# Swapping Residues in a Minibinder Against a Hemerythrin-like Protein

The target is a hemerythrin-like domain-containing protein from Myxococcota; the sequence shown may be one domain of it.

Target: MRHDIIQAHQQVGYLLEHLRQSDGAAREVFAGALAAAARVAHDAHRRVTHPVLAQDEEGRALVGHETALFEEMLWRLDELHLGQVTHAAYNAMQTAADGAIERWLRFVEDCVLPTYRHASRAAPVAPAAKISWY

Starting minibinder, the first parent sequence: SDEERREAIARIREIVEQLIDAEDLSEEDAERFEELADDVEDNAGDRERLIEALKRLAAAASQQPAPSLPPLLDKLFAEVDALLRELENA

A model of the two together, with the target as the first chain:
């Protein structure tokens, strides 16, 4: 379950590195692939981290912010993928997409995952619970 | 030049064959990569069609999982990106 999150974020990071290195027609391919990988990652959060976080008001705020960052990231990537802009505007849109991806990645790493890990340990009998409920 | 283009396409074919031989591809994916490499070579003489063939190859490669950063995929992306950049500037 947590493995799905790690793999999905590794894929986003790998594709982001290639998007940053490209400045030609490959950019729209990597933008489309990033959007797909981001959807996989977000779907994994909806299954794994969000239900645990949504148990209190602070966690629900994290769920809402992750989703807002994901949605902004997704529509900026879709703009790059669809190729709807002039060549000169493409660099500005790529910079904005890169920033949106970075904000999403950092929020997940700095806020979502640490809070999820703490909440997963909130049944604080982890060492004693293995013994007591067997 | 045409010779430089053909040399780049040959390097891309070689990397694709190495990727297929590296054993992590399903039979279906291996056939897909063979067809994509064929499309690149078949369109070598048409700038616009070559660009689209290269995009399709890169898209398929980007769908391969990255459980670690595989060197063959990095080489493939680098060669495809370099050729796409050259074709756009032509």
């Amino acid at each position: 379950m947590r493995h799905d999150i790690i793999q999905a974020h590794q894929q986003v990071g790998y594709l982001l590195e290639h998007l940053r290195q490209s400045d030609g027609a490959a950019r729209e391919v990597f933008a489309g692939a990033l959007a797909a990988a981001a959807r996989v990652a977000h779907d994994a959060h909806r299954r794994v981290t969000h239900p645990v976080l949504a148990q209190d008001e602070e966690g629900r705020a994290l769920v809402g912010h992750e989703t807002a960052l994901f949605e902004e990231m997704l529509w900026r990537l879709d703009e790059l993928h669809l190729g709807q802009v002039t060549h000169a505007a493409y660099n500005a849109m790529q910079t904005a997409a890169d920033g949106a991806i970075e904000r999403w990645l950092r929020f997940v790493e700095d806020c979502v995952l640490p809070t999820y890990r703490h909440a997963s340990r909130a049944a604080p009998v982890a060492p004693a619970a293995k013994i007591s409920w067997y | 030049s045409d010779e430089e283009r053909r040399e780049a396409i040959a390097r891309i074919r070689e990397i694709v064959e190495q990727l297929i031989d590296a054993e992590d591809l399903s039979e279906e994916d291996a056939e897909r990569f063979e067809e994509l490499a064929d499309d690149v070579e078949d369109n070598a003489g048409d700038r616009e069609r070559l660009i689209e063939a290269l995009k399709r190859l890169a898209a398929a490669a980007s769908q391969q999982p990255a459980p670690s950063l595989p060197p063959l995929l990095d080489k493939l992306f680098a060669e495809v990106d370099a050729l796409l950049r050259e074709l756009e500037n032509a």

Every structure and every change in binding described here was computed, not measured.

## Round 1

Incorporating A59->F was predicted to boost affinity, and the swap was carried into the parent sequence. Position 59 is on the binder's helix 3. The original alanine had only slight contact with the target's V29. The new phenylalanine lay against the target's V29, G32 and A33. A likely reason is that a large nonpolar ring suits this mostly nonpolar patch better than a small methyl group.

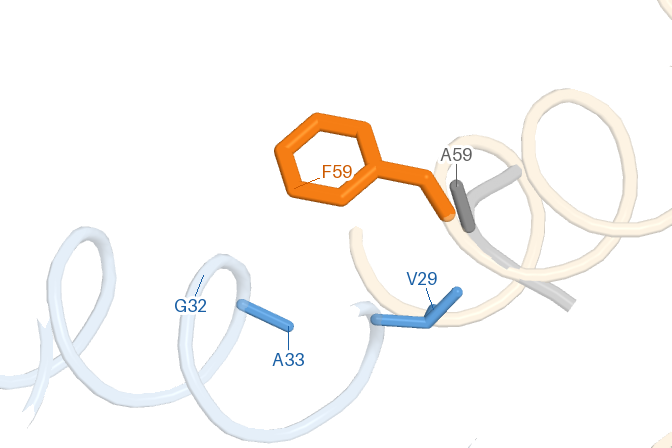
Close-up of A59->F, with the old side chain gray, the new one orange and the target's V29, G32 and A33 blue. Throughout, dashed lines are the polar contacts of just the one model drawn; the text counts only contacts that most of the models share.

## Round 2

Per the run, A58->F/D74->M appeared to compromise predicted binding badly, so the parent sequence stayed as it was. A58, on helix 3, had grazed the target's V29. D74, on helix 4, had hydrogen-bonded to the target's Y14 and H18. With both swaps in place, the model could not settle on a reliable placement. Methionine cannot replace the charge of D74, which may have mattered, but the pair was not tested separately here.

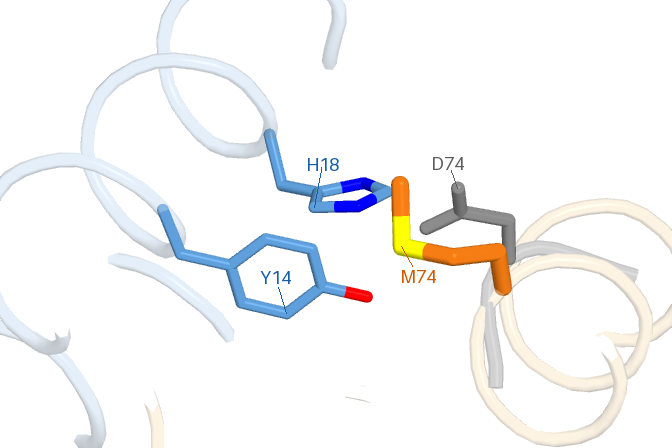
Close-up of D74->M laid onto the earlier design's pose, with the target's Y14 and H18.

## Round 3

Our model estimated that K55->E greatly diminished binding, and the swap was dropped. K55, on helix 3, had formed a salt bridge with the target's E28 and rested against the target's A25 and V29. With glutamate there, no dependable pose was found. The probable cause is charge: the swap set a negative side chain near the negative E28, where a positive one had been.

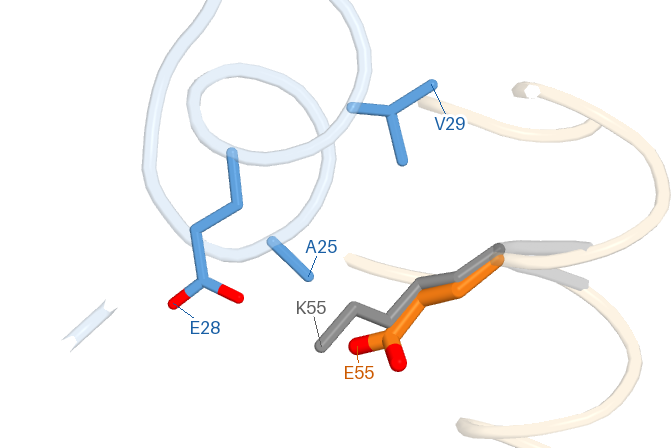
Close-up of K55->E laid onto the earlier design's pose, with the target's A25, E28 and V29.

## Round 4

The interface with the target after A58->W/E88->N was predicted to be much less stable, and the parent sequence was kept. A58 had made only slight contact with the target's V29. E88, near the end of helix 4, had hydrogen-bonded through its side chain to the backbone of the target's A25 and touched G24. The model gave no trustworthy arrangement for the double variant. Tryptophan's bulk may have been hard to fit at position 58, though the result cannot be assigned to either swap.

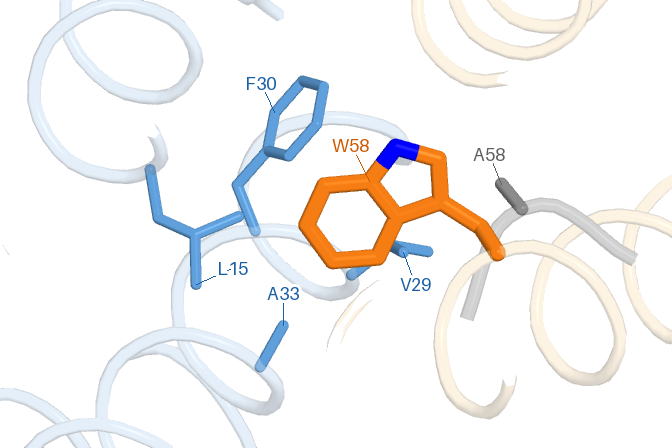
Close-up of A58->W, with the target's L15, V29, F30 and A33.

## Round 5

Incorporating F59->R/F77->L/E88->H was predicted to reduce affinity sharply, so none of the three was kept. In the parent sequence, F59 covered the target's V29, G32 and A33, F77 on helix 4 sat against the target's Y14, H18 and F30, and E88 bonded to the backbone of the target's A25. The model lost confidence in how the triple variant would dock. Arginine at 59 would bring charge to a largely nonpolar patch, a plausible contributor, but the three effects are tangled together.

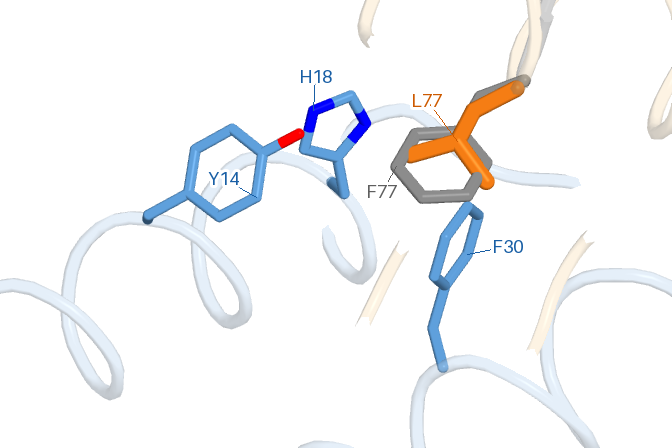
Close-up of F77->L, with the target's Y14, H18 and F30.

## Round 6

Per the run, D74->Y/E88->H appeared to compromise predicted binding severely, and the parent sequence was unchanged. D74 had bonded to the target's Y14 and H18, while E88 had bonded to the backbone of the target's A25. Neither set of contacts could be traced afterward, because the predicted docking was too uncertain. Both swaps removed a negative charge, which may be part of the explanation; their separate shares are unknown.

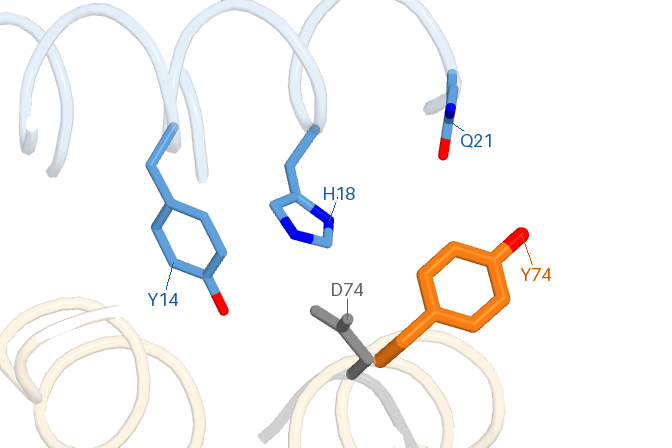
Close-up of D74->Y, with the target's Y14, H18 and Q21.

## Round 7

Our model estimated that D74->H/F77->V strongly diminished binding, and both swaps were set aside. These helix 4 residues both met the target's Y14 and H18, D74 through hydrogen bonds and F77 through its ring, which also reached F30. The variant had no well-defined predicted pose. Here an acid and an aromatic ring were lost together, either of which could have hurt, and this round cannot separate them.

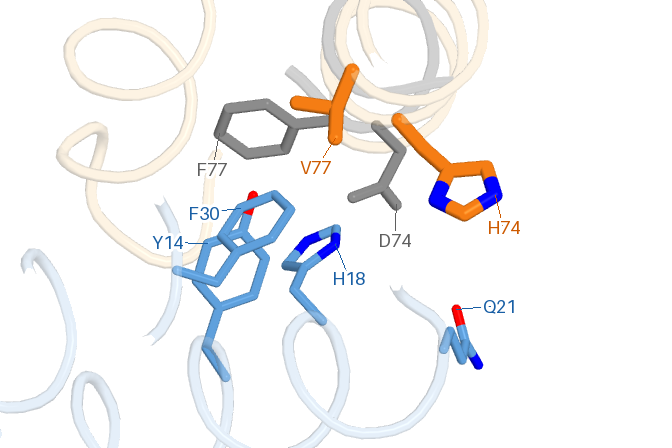
Close-up of F77->V/D74->H, with the target's Y14, H18, Q21 and F30.

## Round 8

The interface with the target after D74->S was predicted to be far less stable, so D74 stayed in the parent sequence. This swap was made alone. Serine kept a hydrogen bond to the target's H18 but lost the contacts with Y14. Since serine is polar but uncharged, the result suggests that polarity by itself is not enough here and that the acid of D74 matters.

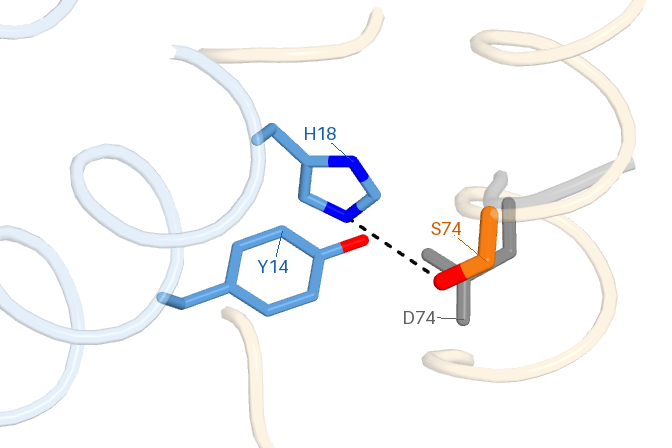
Close-up of D74->S, with the target's Y14 and H18.

## Round 9

Incorporating P70->R/L73->R was predicted to reduce affinity, and the parent sequence was retained. Both positions are on helix 4, and both original residues only brushed the target's Y14. The two arginines each made fuller contact with Y14. Meanwhile, the backbones of the binder's Q64 and A66, in the loop before the helix, lost their hydrogen bonds to the target's Q11. Those losses may have outweighed the gains, but the pair leaves open which arginine was responsible.

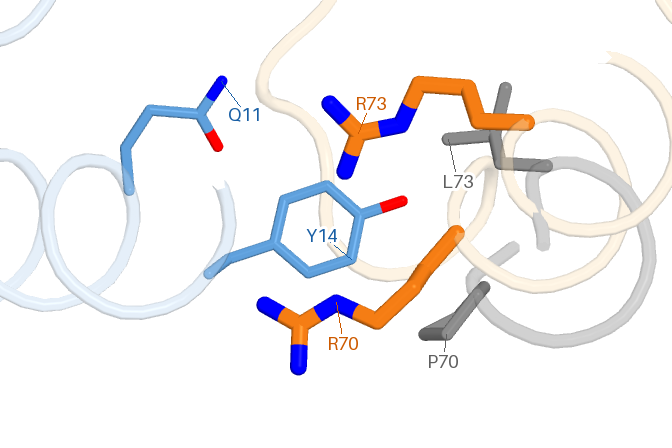
Close-up of L73->R/P70->R, with the target's Q11 and Y14.

## Round 10

Per the run, S62->F appeared to compromise predicted binding drastically, and the swap was rejected. S62 is on helix 3, where its backbone had hydrogen-bonded to the target's Q11. With phenylalanine, the model offered no placement worth trusting. The ring is much larger than serine's side chain, so crowding is a reasonable suspicion.

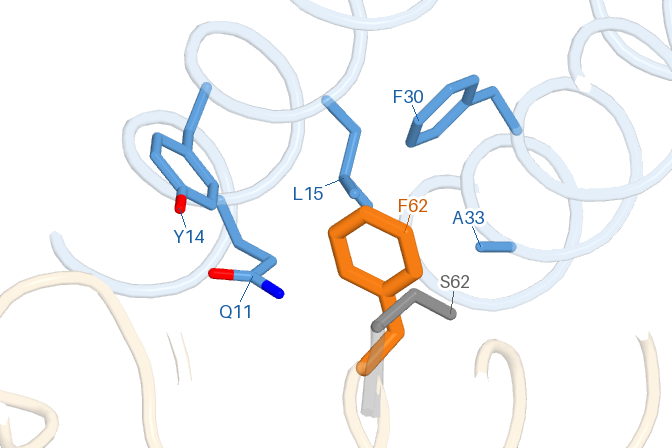
Close-up of S62->F, with the target's Q11, Y14, L15, F30 and A33.

## Round 11

Our model estimated that S62->T/L84->M boosted binding, and both swaps entered the parent sequence. T62 kept the backbone hydrogen bond to the target's Q11 and added contact with the target's L15, F30 and A33. On helix 4, M84 touched the target's A25 and A26, just as L84 had. Threonine's extra methyl group may have helped beside those nonpolar residues, but the two swaps were not separated.

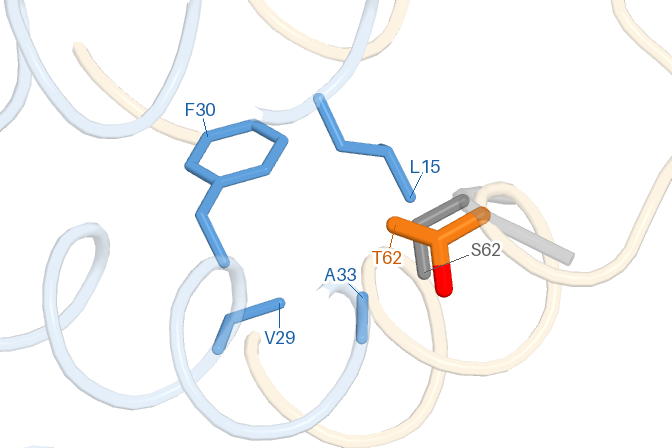
Close-up of S62->T, with the target's L15, V29, F30 and A33.

## Round 12

The interface with the target after E88->F was predicted to be less stable, so the parent sequence kept E88. The glutamate's hydrogen bond to the backbone of the target's A25 disappeared, and F88 found no lasting contact of its own. Elsewhere, the binder's K55 lost its contact with A25, and R85 lost a hydrogen bond to the backbone of the target's Q21. Phenylalanine's side chain cannot form the bond that glutamate made, which probably contributed.

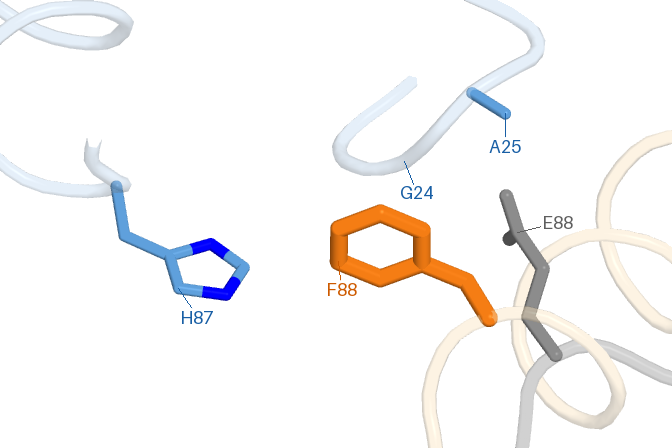
Close-up of E88->F, with the target's G24, A25 and H87.

## Round 13

Incorporating K55->R/P65->A/F77->S was predicted to reduce affinity greatly, and all three swaps were discarded. K55 had paired with the target's E28, P65 in the loop had lightly touched the target's Q11, and F77 had rested on the target's Y14, H18 and F30. No credible docked pose emerged. Arginine preserves the positive charge at 55, whereas serine removes the large ring at 77, so the latter is the easier loss to suspect. The trio does not prove it.

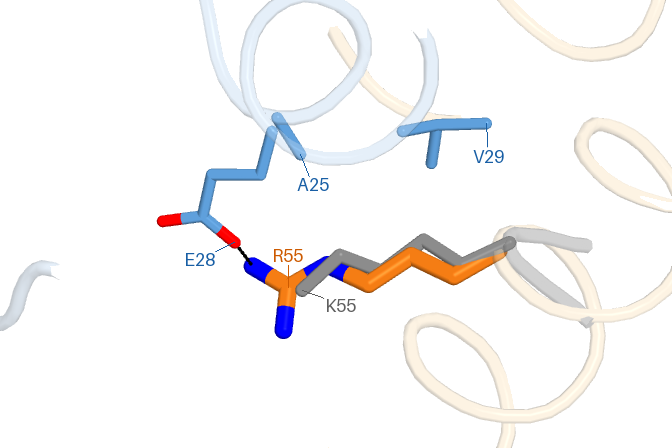
Close-up of K55->R, with the target's A25, E28 and V29.

## Round 14

Per the run, P70->R appeared to boost predicted binding, and R70 joined the parent sequence. Arginine hydrogen-bonded to the target's Q11 and lay against Y14, which proline had only grazed. In exchange, the binder's A66 lost its backbone bond to Q11 and its contact with Y14. Arginine's long polar side chain plausibly made up for this. In Round 9 the same swap came with L73->R and fared worse, which casts suspicion on R73, although the parent sequence had also changed in between.

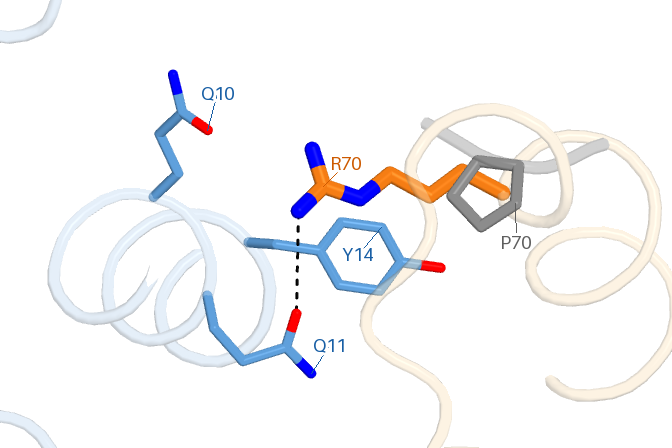
Close-up of P70->R, with the target's Q10, Q11 and Y14.

## Round 15

Our model estimated that F77->L diminished binding, and F77 was kept in the parent sequence. Leucine held on to the target's F30 but lost Y14 and H18, and the binder's D81 lost its contact with the target's A26. With this swap tested alone, the likely reason is that leucine is smaller than phenylalanine and has no aromatic ring to set beside Y14 and H18.

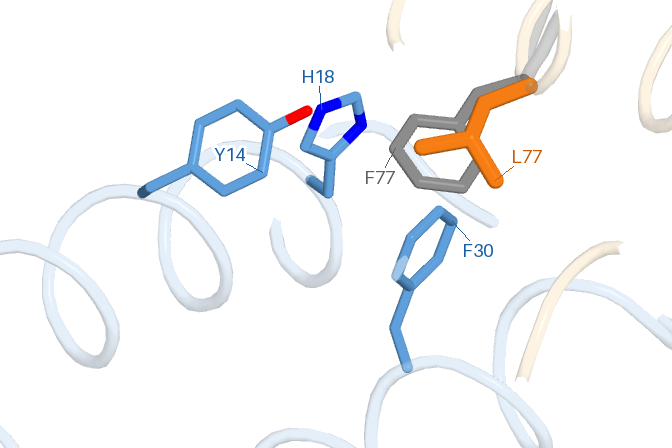
Close-up of F77->L, with the target's Y14, H18 and F30.

## Round 16

The interface with the target after T62->A/Q63->T/L73->A was predicted to be more stable, and all three swaps became part of the parent sequence. A62 kept its backbone bond to the target's Q11 and its contact with F30, but gave up L15 and A33. Its neighbor T63 now met A33, which Q63 had only skimmed. A73 still had just a light touch on Y14. Elsewhere, the binder's F59 lost V29, F77 lost Y14 and D81 lost A26. The contacts therefore do not explain the gain, and no single swap can be credited.

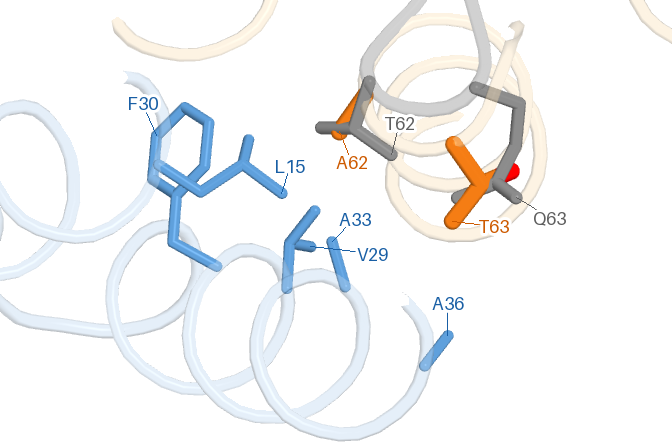
Close-up of T62->A/Q63->T, with the target's L15, V29, F30, A33 and A36.

## Round 17

Incorporating A58->Q/F77->M was predicted to reduce affinity, and the parent sequence was left alone. Q58 gained contact with the target's V29 and F30, M77 still touched H18 and F30, and the binder's F59 regained V29. On contacts alone this looks like an improvement, so they do not account for the result. The lost aromatic ring at 77 is one possible factor.

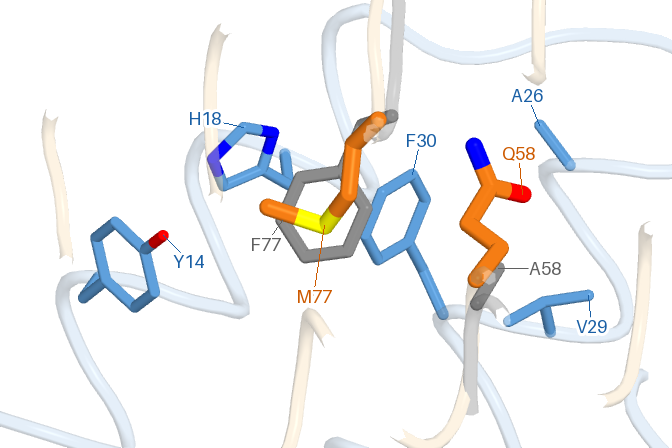
Close-up of F77->M/A58->Q, with the target's Y14, H18, A26, V29 and F30.

## The best design

The best design overall was the one from Round 16, predicted to bind far better than the starting minibinder. It carries A59->F, S62->A, Q63->T, P70->R, L73->A and L84->M.

Final minibinder: SDEERREAIARIREIVEQLIDAEDLSEEDAERFEELADDVEDNAGDRERLIEALKRLAFAAATQPAPSLRPLADKLFAEVDALMRELENA

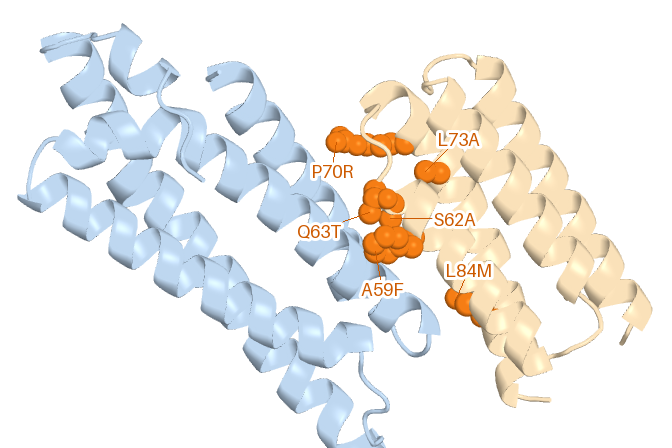
The whole final complex, with the target pale blue, the binder pale orange and the side chains that differ from the start shown as orange spheres.

## What this target wants from a binder

The predictions favor a binder whose helices 3 and 4 match charge with charge and nonpolar surface with nonpolar surface. On helix 4, position 74 calls for aspartate, facing the target's Y14 and H18. Serine alone failed badly there, and methionine, tyrosine and histidine all appeared in failing combinations. Position 77 favors phenylalanine against H18 and F30: leucine alone was worse, and every other replacement came in a losing group.

On helix 3, position 55 favors a positive lysine opposite the target's E28. Glutamate should be avoided, while arginine remains unresolved. Position 59 favors a large nonpolar ring over G32 and A33. Position 62, only three residues on, favors something small: phenylalanine failed there, while threonine and alanine appeared in successful combinations. Size has to be judged position by position.

Arginine at 70 is supported by its own test, reaching the target's Q11 and Y14. A second arginine at 73 is doubtful. Glutamate at 88 was preferred to phenylalanine, although its contact with A25 is not among those of the final pose, where R85 forms a salt bridge with the target's D23. Larger residues at 58 appeared only in losing combinations, so keeping alanine there is the cautious choice. The benefits of T63, A73 and M84 remain shared with the swaps that accompanied them.